Fitting an antibody to a DUF5666 protein

How can an antibody cover a surface where charged side chains lie among hydrophobic ones? Burying hydrophobic groups is favorable, but a charge stripped of its water needs a new partner. That is the problem posed by the strands and loops of this DUF5666 domain-containing protein from the Asgard group.

Target sequence: MKKFRGSITATKLSDLAEDDVQFGFITIKSDTDEKALEVKVDNYTEYDSLEPGEYVEVEYETLGNTDVIVARKITHLSKE

Starting antibody Fv: VH: QVQLQQSGAELMNPGASVKISCKSTGYKFKKYWMEWVKQRPGHGLEWMGEINPGNGNTNHNEKFKGKAIFTADASSNTAYMELSSLTSEDSAVYYCARDDLGEFPFIDYWGQGTLVTVSA VL: DVLMTQTPLSLPVSLGDQASISCRSSQTLLFINGNTYVEWYLQKPGQSPKLLIYKVSNRFSGVPDRVSGSGSGTDFTLKISRVEAEDLGVYYCFQMRVASSTFGGGTKLEIK

Predicted structure:
């Protein structure tokens, strides 16, 4: 499980009709360099909220033998 | 058969507002984002922004924040774009296009375009 | 935001020629999975744009083998190995990103 820390800068999220669970993609921009992570959010992703401007740590992995990166846990951080 | 049918051409006065419709058939409307694209005569394509018709979430090209408002009506499978405070710079063909949010987003189908002409 | 610069603006050809169109982005946002999301569209006269290539090099359904895409980093290329009349029109590159996407300026492929 890999980790990436930064601020959510963009979201492109849809709801699953029957579960009211969000799926789609978010972009996290690093707080220390110019790197960005675009990662999939699905119904197995643990998170509280996904709003632009939130500072987070994303735990992610490559989905099977695909080139898709999926978030497993998104933890809100305090900027201190 | 996926089809995006846009409303007809509009001739508008400066300072007015116009609302363009994009009616979807042949697929599950709420499953796909709708993209909006501008094309001025003699200019290229310009991405304006997008809407999730299921929850109303939008993303804008910064250039078009305050100019364009995106909405959707899931009961009629129709997406809308409203342009405000029209000027001659807004005279263009506007396209809606479907975005397949599968493994990664890509635009696969386009509407026929709606010509907006703003009188001088 | 990312600027996509296409060259040339106009590409006059004879039927049967090879054609090569360049697209350069103003920055690389290096995605950790190594993927780059660049698309190519063709707009024929009087028609809506149509997708040709997605994810740099993948042909969309129905696109002939003579159309190919390549590139990495900031430099991307569309090639047509033998231009046919149906290939004429304006080609656009497009960088697809979450919530922030940009077209190139376009390249008109036309008969000499």
């Amino acid at each position: 499980m890999k980790k990436f820390r930064g601020s959510i800068t963009a979201t492109k999220l849809s709801d699953l009709a029957e579960d009211d669970v969000q799926f789609g993609f978010i972009t996290i921009k690093s707080d220390t360099d110019e790197k960005a992570l675009e990662v999939k959010v699905d119904n197995y992703t643990e998170y509280d909220s996904l709003e632009p401007g939130e500072y987070v740590e994303v735990e992610y992995e490559t989905l099977g033998n695909t080139d898709v990166i999926v978030a497993r846990k998104i933890t809100h951080l305090s900027k201190e | 058969q996926v089809q995006l049918q846009q409303s007809g051409a509009e001739l508008m006065n400066p300072g007015a507002s116009v609302k363009i419709s994009c009616k979807s058939t042949g697929y599950k409307f709420k499953k796909y984002w709708m993209e909006w694209v501008k094309q001025r005569p003699g200019h290229g394509l310009e991405w304006m922004g997008e809407i999730n018709p299921g929850n109303g979430n939008t993303n804008h090209n910064e250039k078009f924040k305050g100019k364009a408002i995106f909405t959707a009506d899931a009961s009629s499978n129709t997406a809308y774009m409203e342009l405000s405070s029209l000027t001659s710079e807004d005279s263009a063909v506007y396209y809606c296009a479907r975005d397949d949010l599968g493994e990664f987003p890509f635009i696969d189908y386009w509407g026929q375009g709606t010509l907006v002409t703003v009188s001088a | 935001d990312v600027l996509m610069t296409q060259t040339p603006l106009s590409l006059p050809v004879s039927l049967g020629d090879q054609a090569s169109i360049s697209c350069r982005s103003s920055q690389t946002l290096l995605f950790i999975n190594g993927n780059t999301y660049v698309e190519w569209y063709l707009q024929k006269p009087g028609q809506s744009p149509k997708l040709l290539i997605y994810k740099v090099s993948n042909r969309f359904s129905g696109v002939p083998d003579r159309v190919s895409g390549s590139g990495s980093g900031t430099d991307f290329t569309l090639k047509i190995s033998r231009v046919e009349a149906e290939d004429l029109g304006v080609y656009y590159c497009f960088q697809m990103r979450v919530a922030s996407s940009t077209f190139g300026g376009g390249t008109k492929l036309e008969i000499k």

Residues are numbered sequentially along each chain, not by an antibody scheme. All structures and outcomes here are computed predictions, and none has been measured. Each candidate is made from, and compared with, the current lead, initially the starting antibody.

1. What happens with heavy-chain N52→R and light-chain F31→L, where the asparagine hydrogen-bonds to the backbone of target L13 and the phenylalanine rests against target E38? The candidate underperforms in silico. It yields no reliable bound structure, so contacts cannot show which mutation is responsible.

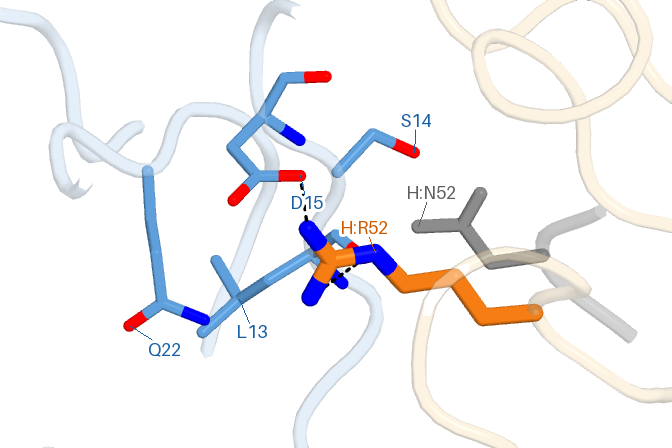
Heavy-chain N52→R, with the old side chain in gray, the new in orange, and target L13, S14, D15 and Q22 in blue. Each close-up shows one of several predicted models, with close polar atoms joined by dashes; the text goes by what most predictions agree on, which may be fewer bonds.

2. What if light-chain F31→L, beside target E38, comes with heavy-chain E103→L, where the glutamate grazes target F25 and V68? Predicted affinity is about the same, and neither mutation is kept. Light-chain L31 still meets target E38 and heavy-chain L103 remains peripheral, which may explain why little changes.

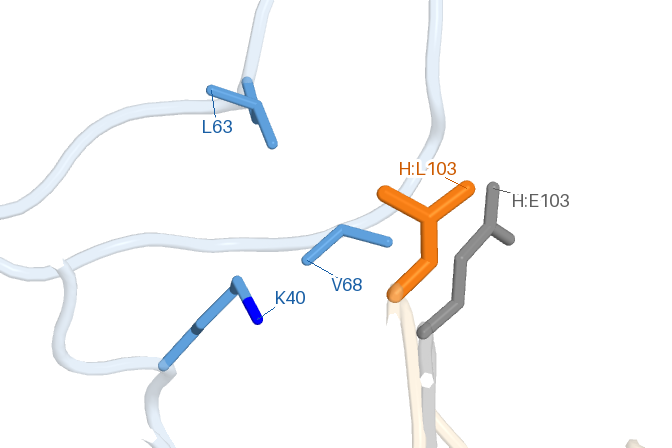
Heavy-chain E103→L with target K40, L63 and V68.

3. How do heavy-chain P105→R and light-chain N35→S fare, replacing a proline against target F25 and an asparagine that just reaches target D67? This candidate is predicted to bind more tightly and becomes the current lead. The arginine keeps the F25 contact and adds a salt bridge to target E38, while the serine hydrogen-bonds to the backbone of target D67 and V68. Either new polar interaction could account for the gain.

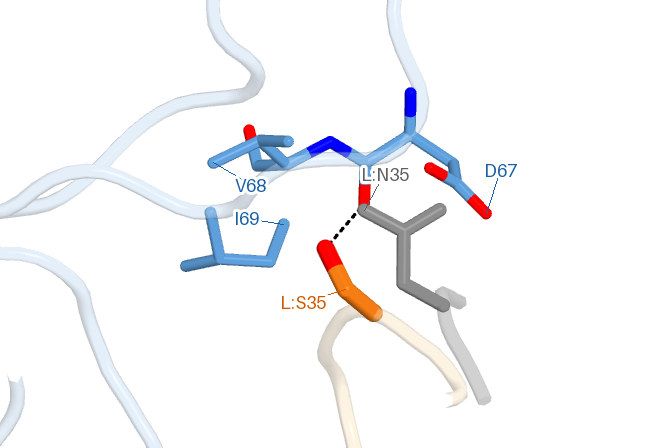
Light-chain N35→S with target D67, V68 and I69, the old binder overlaid on the new pose.

4. What does heavy-chain N59→D do to a position that hydrogen-bonds to the backbone of target T11? It is expected to reduce affinity sharply, and no dependable complex emerges. Aspartate cannot donate a hydrogen bond as asparagine does, and its charge may be unwelcome near the heavy-chain acids around target K12.

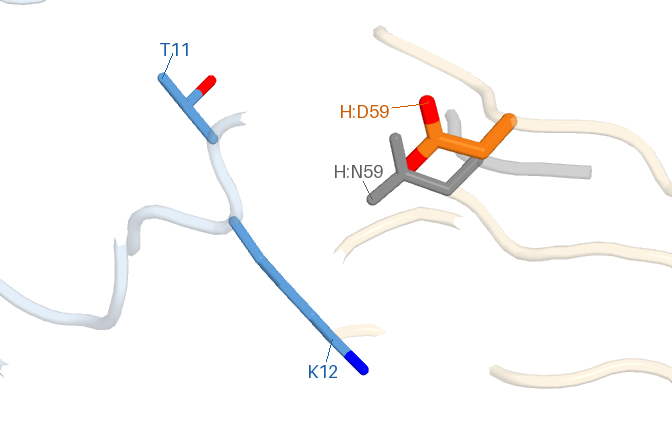
Heavy-chain N59→D with target T11 and K12.

5. What follows from light-chain I32→F and S35→A, where the isoleucine brushes target A36 and the serine bonds to the backbone of target D67 and V68? The pair is predicted to bind more weakly. The phenylalanine reaches target F4, while the alanine touches D67 without the hydrogen bonds. Losing the hydroxyl is a plausible cost, though the bulky ring may share the blame.

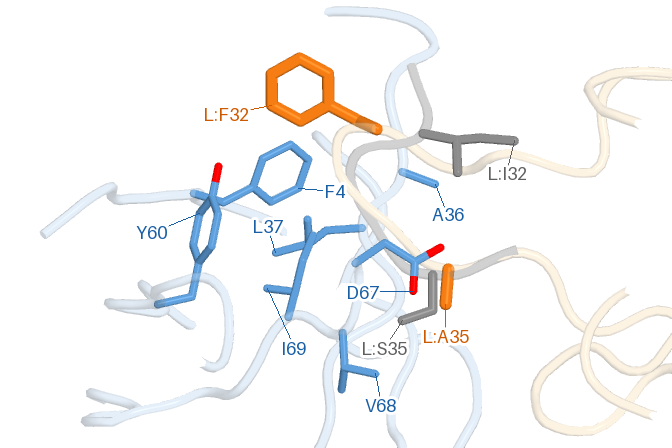
Light-chain I32→F and S35→A with target F4, A36, L37, Y60, D67, V68 and I69.

6. Does light-chain F31→Y matter, given that the phenylalanine now lies against target K35? The candidate performs about equally in silico and is not carried forward. The tyrosine contacts and hydrogen-bonds to target E38, a bond that may only repay the cost of taking both groups out of water.

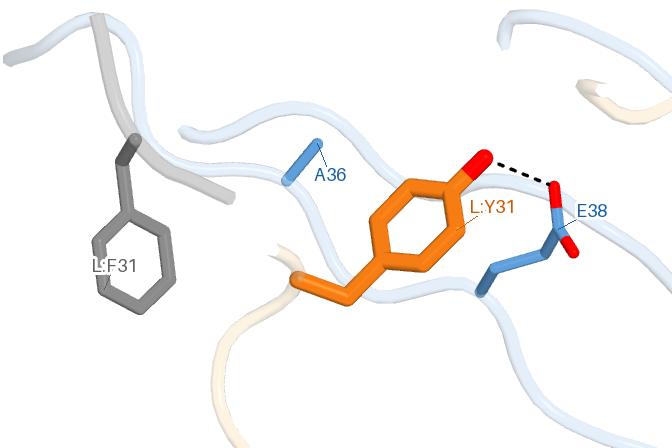
Light-chain F31→Y with target A36 and E38, the old binder overlaid on the new pose.

7. What about light-chain L30→D and R97→Y, whose original side chains only skim target K35 and E38, respectively? Together they are expected to reduce affinity. The aspartate finds no lasting partner, the tyrosine hardly engages E38, and heavy-chain N52 loses its bond to target L13. Both mutations make the antibody more negative, which may suit this acid-bearing surface poorly.

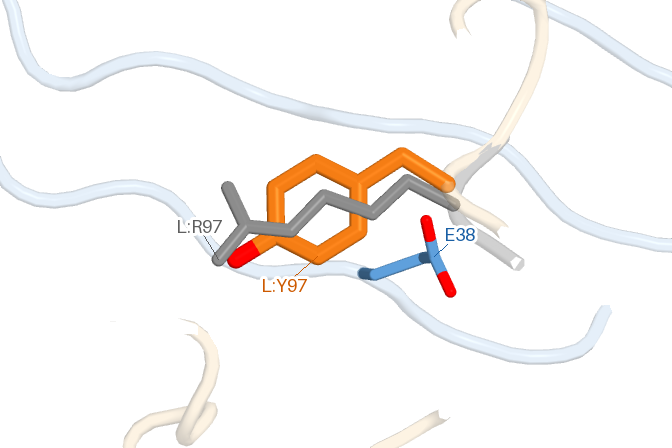
Light-chain R97→Y with target E38.

8. What comes of heavy-chain D99→K with light-chain V98→S? The aspartate forms a salt bridge with target K12, and the valine nestles among target A10, T11, K12, F25, I26 and E38. The candidate underperforms by a wide margin in silico, with no trustworthy bound structure. Repulsion between lysines and loss of hydrophobic packing are both plausible causes.

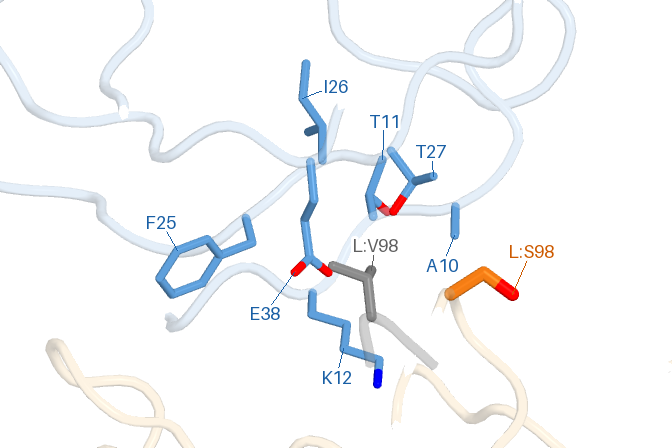
Light-chain V98→S with target A10, T11, K12, F25, I26, T27 and E38.

9. How does light-chain L29→W fare, where leucine lightly touches target E34 and A36? It is expected to enhance affinity and joins the current lead. The tryptophan spreads over target K29, E34, K35 and A36, and neighboring light-chain L30 gains backbone-to-backbone hydrogen bonds with target E34 and A36. The broad ring probably settles the loop against the target's strand.

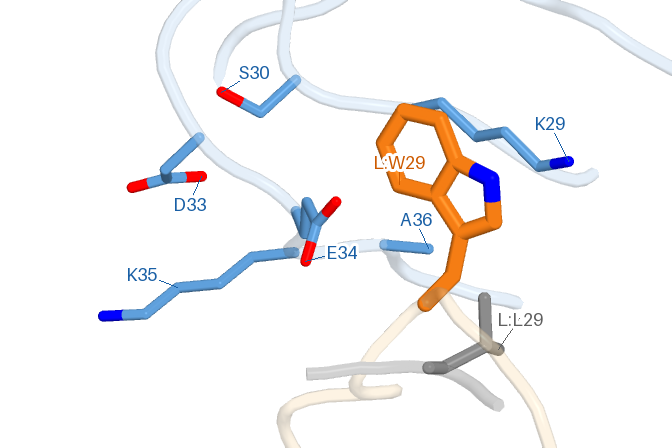
Light-chain L29→W with target K29, S30, D33, E34, K35 and A36.

10. What if light-chain F31→Y accompanies light-chain I32→E? The phenylalanine now contacts target T27, A36, L37 and E38, and the isoleucine meets target F4, K35 and L37. The pair outperforms the current lead in silico, and both mutations are kept. The tyrosine holds A36, L37 and E38, while the glutamate retains F4 and L37 and hydrogen-bonds to target Y60. That bond may help, but so may new contacts from heavy-chain G102 to target K40 and from heavy-chain F104 to target T66 and V68.

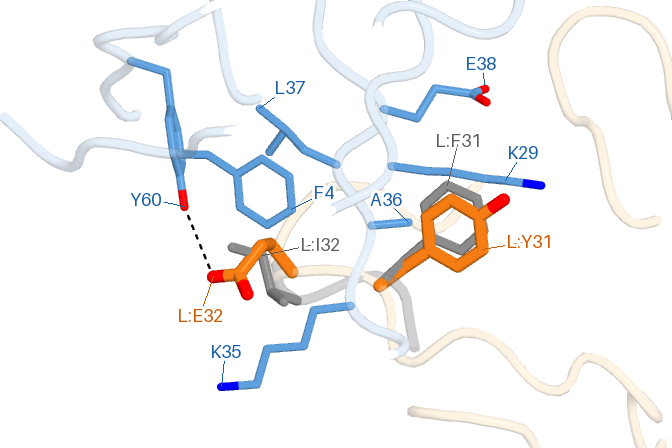
Light-chain I32→E and F31→Y with target F4, K29, K35, A36, L37, E38 and Y60.

11. What is the effect of heavy-chain D99→Y, at a salt bridge to target K12? The antibody is predicted to bind more weakly. The ring lies against K12 but offers no countercharge, suggesting that packing is a poor substitute here. Heavy-chain G102 and F104 also lose their recently gained contacts.

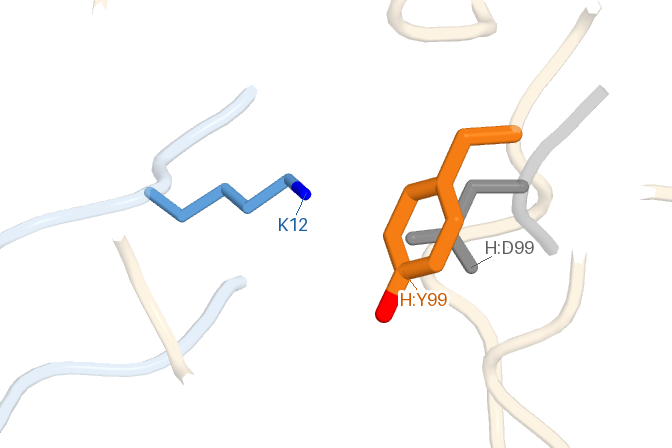
Heavy-chain D99→Y with target K12.

12. What does heavy-chain F104→Y change, where the ring rests on target T66 and V68? Expected affinity holds roughly level, and the current lead stays. The tyrosine preserves that packing and adds a hydrogen bond to target D67, which may be served just as well by water.

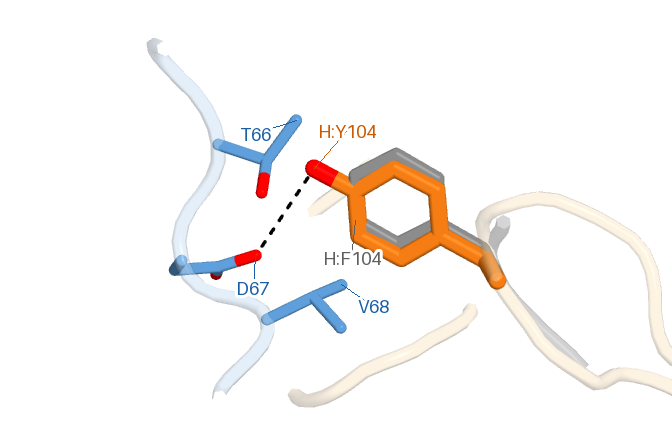
Heavy-chain F104→Y with target T66, D67 and V68.

13. How does light-chain R97→Y do alone, replacing an arginine in marginal contact with target E38? It underperforms in silico, even though the tyrosine sits more closely against E38. The contacts do not explain this, but the arginine might attract the acid from a distance or support its own loop.

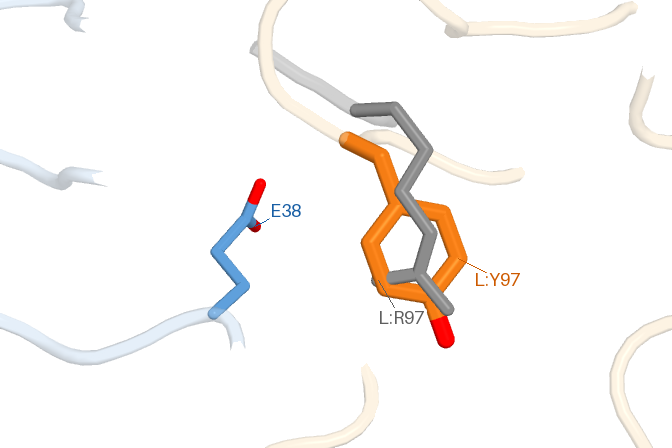
Light-chain R97→Y beside target E38.

14. What results from heavy-chain E35→V and light-chain Y31→N, where the glutamate pairs with target K12 and the tyrosine covers target A36, L37 and E38? The combination is expected to reduce affinity. The valine makes no stable target contact, the asparagine only grazes the strand, and heavy-chain R105 loses its salt bridge to target E38. Lost charge pairing and lost packing could each contribute.

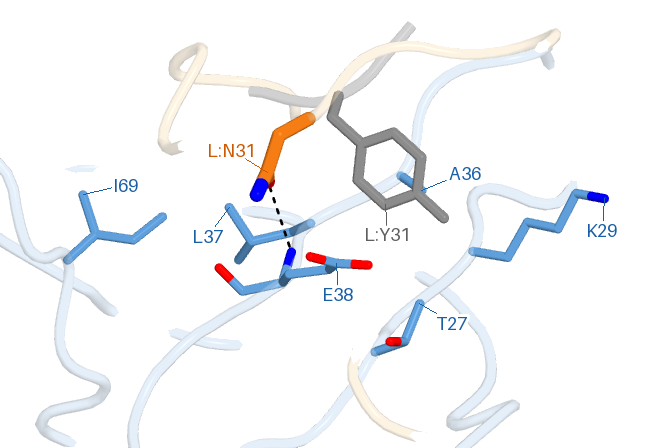
Light-chain Y31→N with target T27, K29, A36, L37, E38 and I69.

15. What about heavy-chain N59→V and R105→N? The original asparagine bonds to the backbone of target T11, and the arginine lies on target F25 while pairing with target E38. This candidate is predicted to bind more weakly. Contact with F25 survives, but the backbone bond and the salt bridge disappear, and either loss could be responsible.

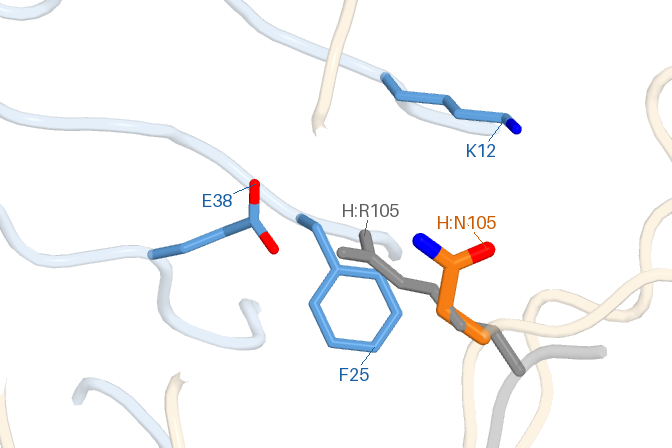
Heavy-chain R105→N with target K12, F25 and E38.

16. What does light-chain Y31→N do by itself, at the ring covering target A36, L37 and E38? In silico, it underperforms. The asparagine hydrogen-bonds to the E38 backbone, but the ring's packing is gone and light-chain W29 loses its hold on target E34 and K35. A larger, less polar side chain apparently helps seat this loop.

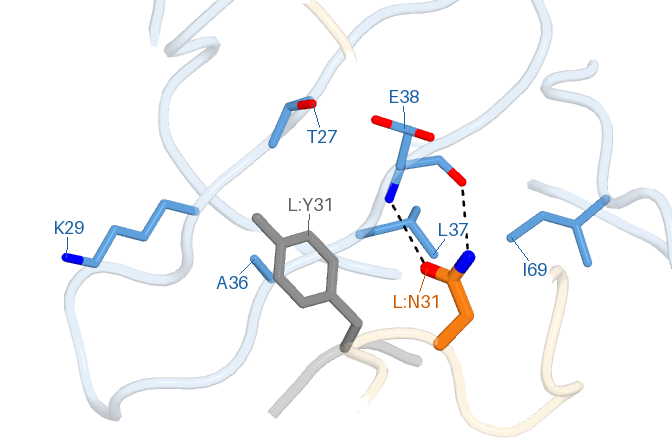
Light-chain Y31→N beside target T27, K29, A36, L37, E38 and I69.

17. How does heavy-chain R105→Y fare with light-chain Y31→R? The original arginine engages target F25 and E38, and the original tyrosine lies along target A36, L37 and E38. The exchange is expected to reduce affinity. Heavy-chain Y105 touches target K12 and F25 without a salt bridge, and light-chain R31 finds no consistent partner, so the relocated charge seems to replace neither lost interaction.

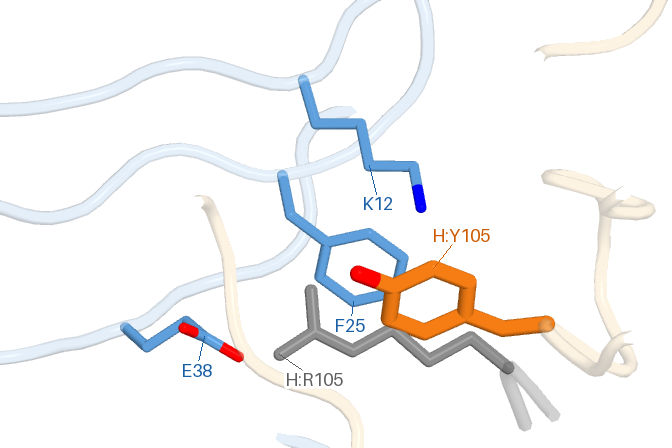
Heavy-chain R105→Y with target K12, F25 and E38.

18. What happens when heavy-chain R105→Y is paired with light-chain W29→Q? The arginine meets target F25 and E38, and the tryptophan spans target K29, E34, K35 and A36. The candidate is predicted to bind more weakly. The tyrosine again contacts target K12 and F25 without a salt bridge. The glutamine makes a backbone hydrogen bond with K35 but lacks the ring's packing, and light-chain L30 loses its bond to target E34. Both mutations may carry a cost.

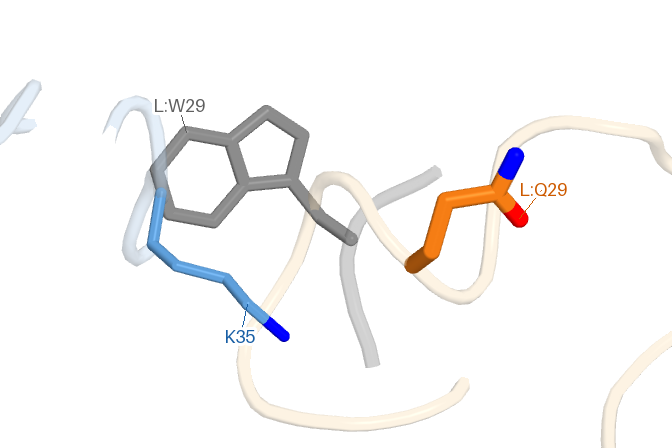
Light-chain W29→Q with target K35, the old binder overlaid on the new pose.

The best design is candidate 10, carrying heavy-chain P105→R and light-chain L29→W, F31→Y, I32→E and N35→S. It is predicted to bind far more tightly than the starting antibody, and its interface is modelled with confidence.

Final sequence: VH: QVQLQQSGAELMNPGASVKISCKSTGYKFKKYWMEWVKQRPGHGLEWMGEINPGNGNTNHNEKFKGKAIFTADASSNTAYMELSSLTSEDSAVYYCARDDLGEFRFIDYWGQGTLVTVSA VL: DVLMTQTPLSLPVSLGDQASISCRSSQTWLYENGSTYVEWYLQKPGQSPKLLIYKVSNRFSGVPDRVSGSGSGTDFTLKISRVEAEDLGVYYCFQMRVASSTFGGGTKLEIK

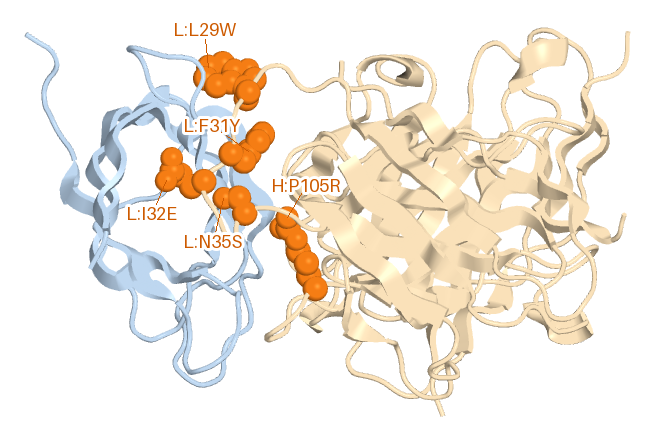
The whole final complex, with the target in pale blue, the antibody in pale orange, and side chains that differ from the start as orange spheres.

What, then, does this target want from a binder? The predictions favor partners for its charges. Target K12 is met by acidic heavy-chain E35, E50 and D99, with heavy-chain W33 and L101 packed alongside. Heavy-chain R105 pairs with target E38 and joins light-chain V98 against target F25, although the arginine's contribution is never isolated. Neutral amides at heavy-chain 52 and 59 bond to the target backbone on either side of K12.

Along target residues 34 to 38, the predictions favor broad packing supported by backbone hydrogen bonds. Tryptophan at light-chain 29 is the clearest single gain, and light-chain 31 does better with a ring than with asparagine. Light-chain E32 reaches target Y60, and the small, polar light-chain S35 ends up bonded to the backbone of target E38.

The predictions argue against removing the acid at heavy-chain 99, introducing one at heavy-chain 59, or trading light-chain R97 for tyrosine. They also give little reward for simply adding a hydroxyl to a ring that already touches the target.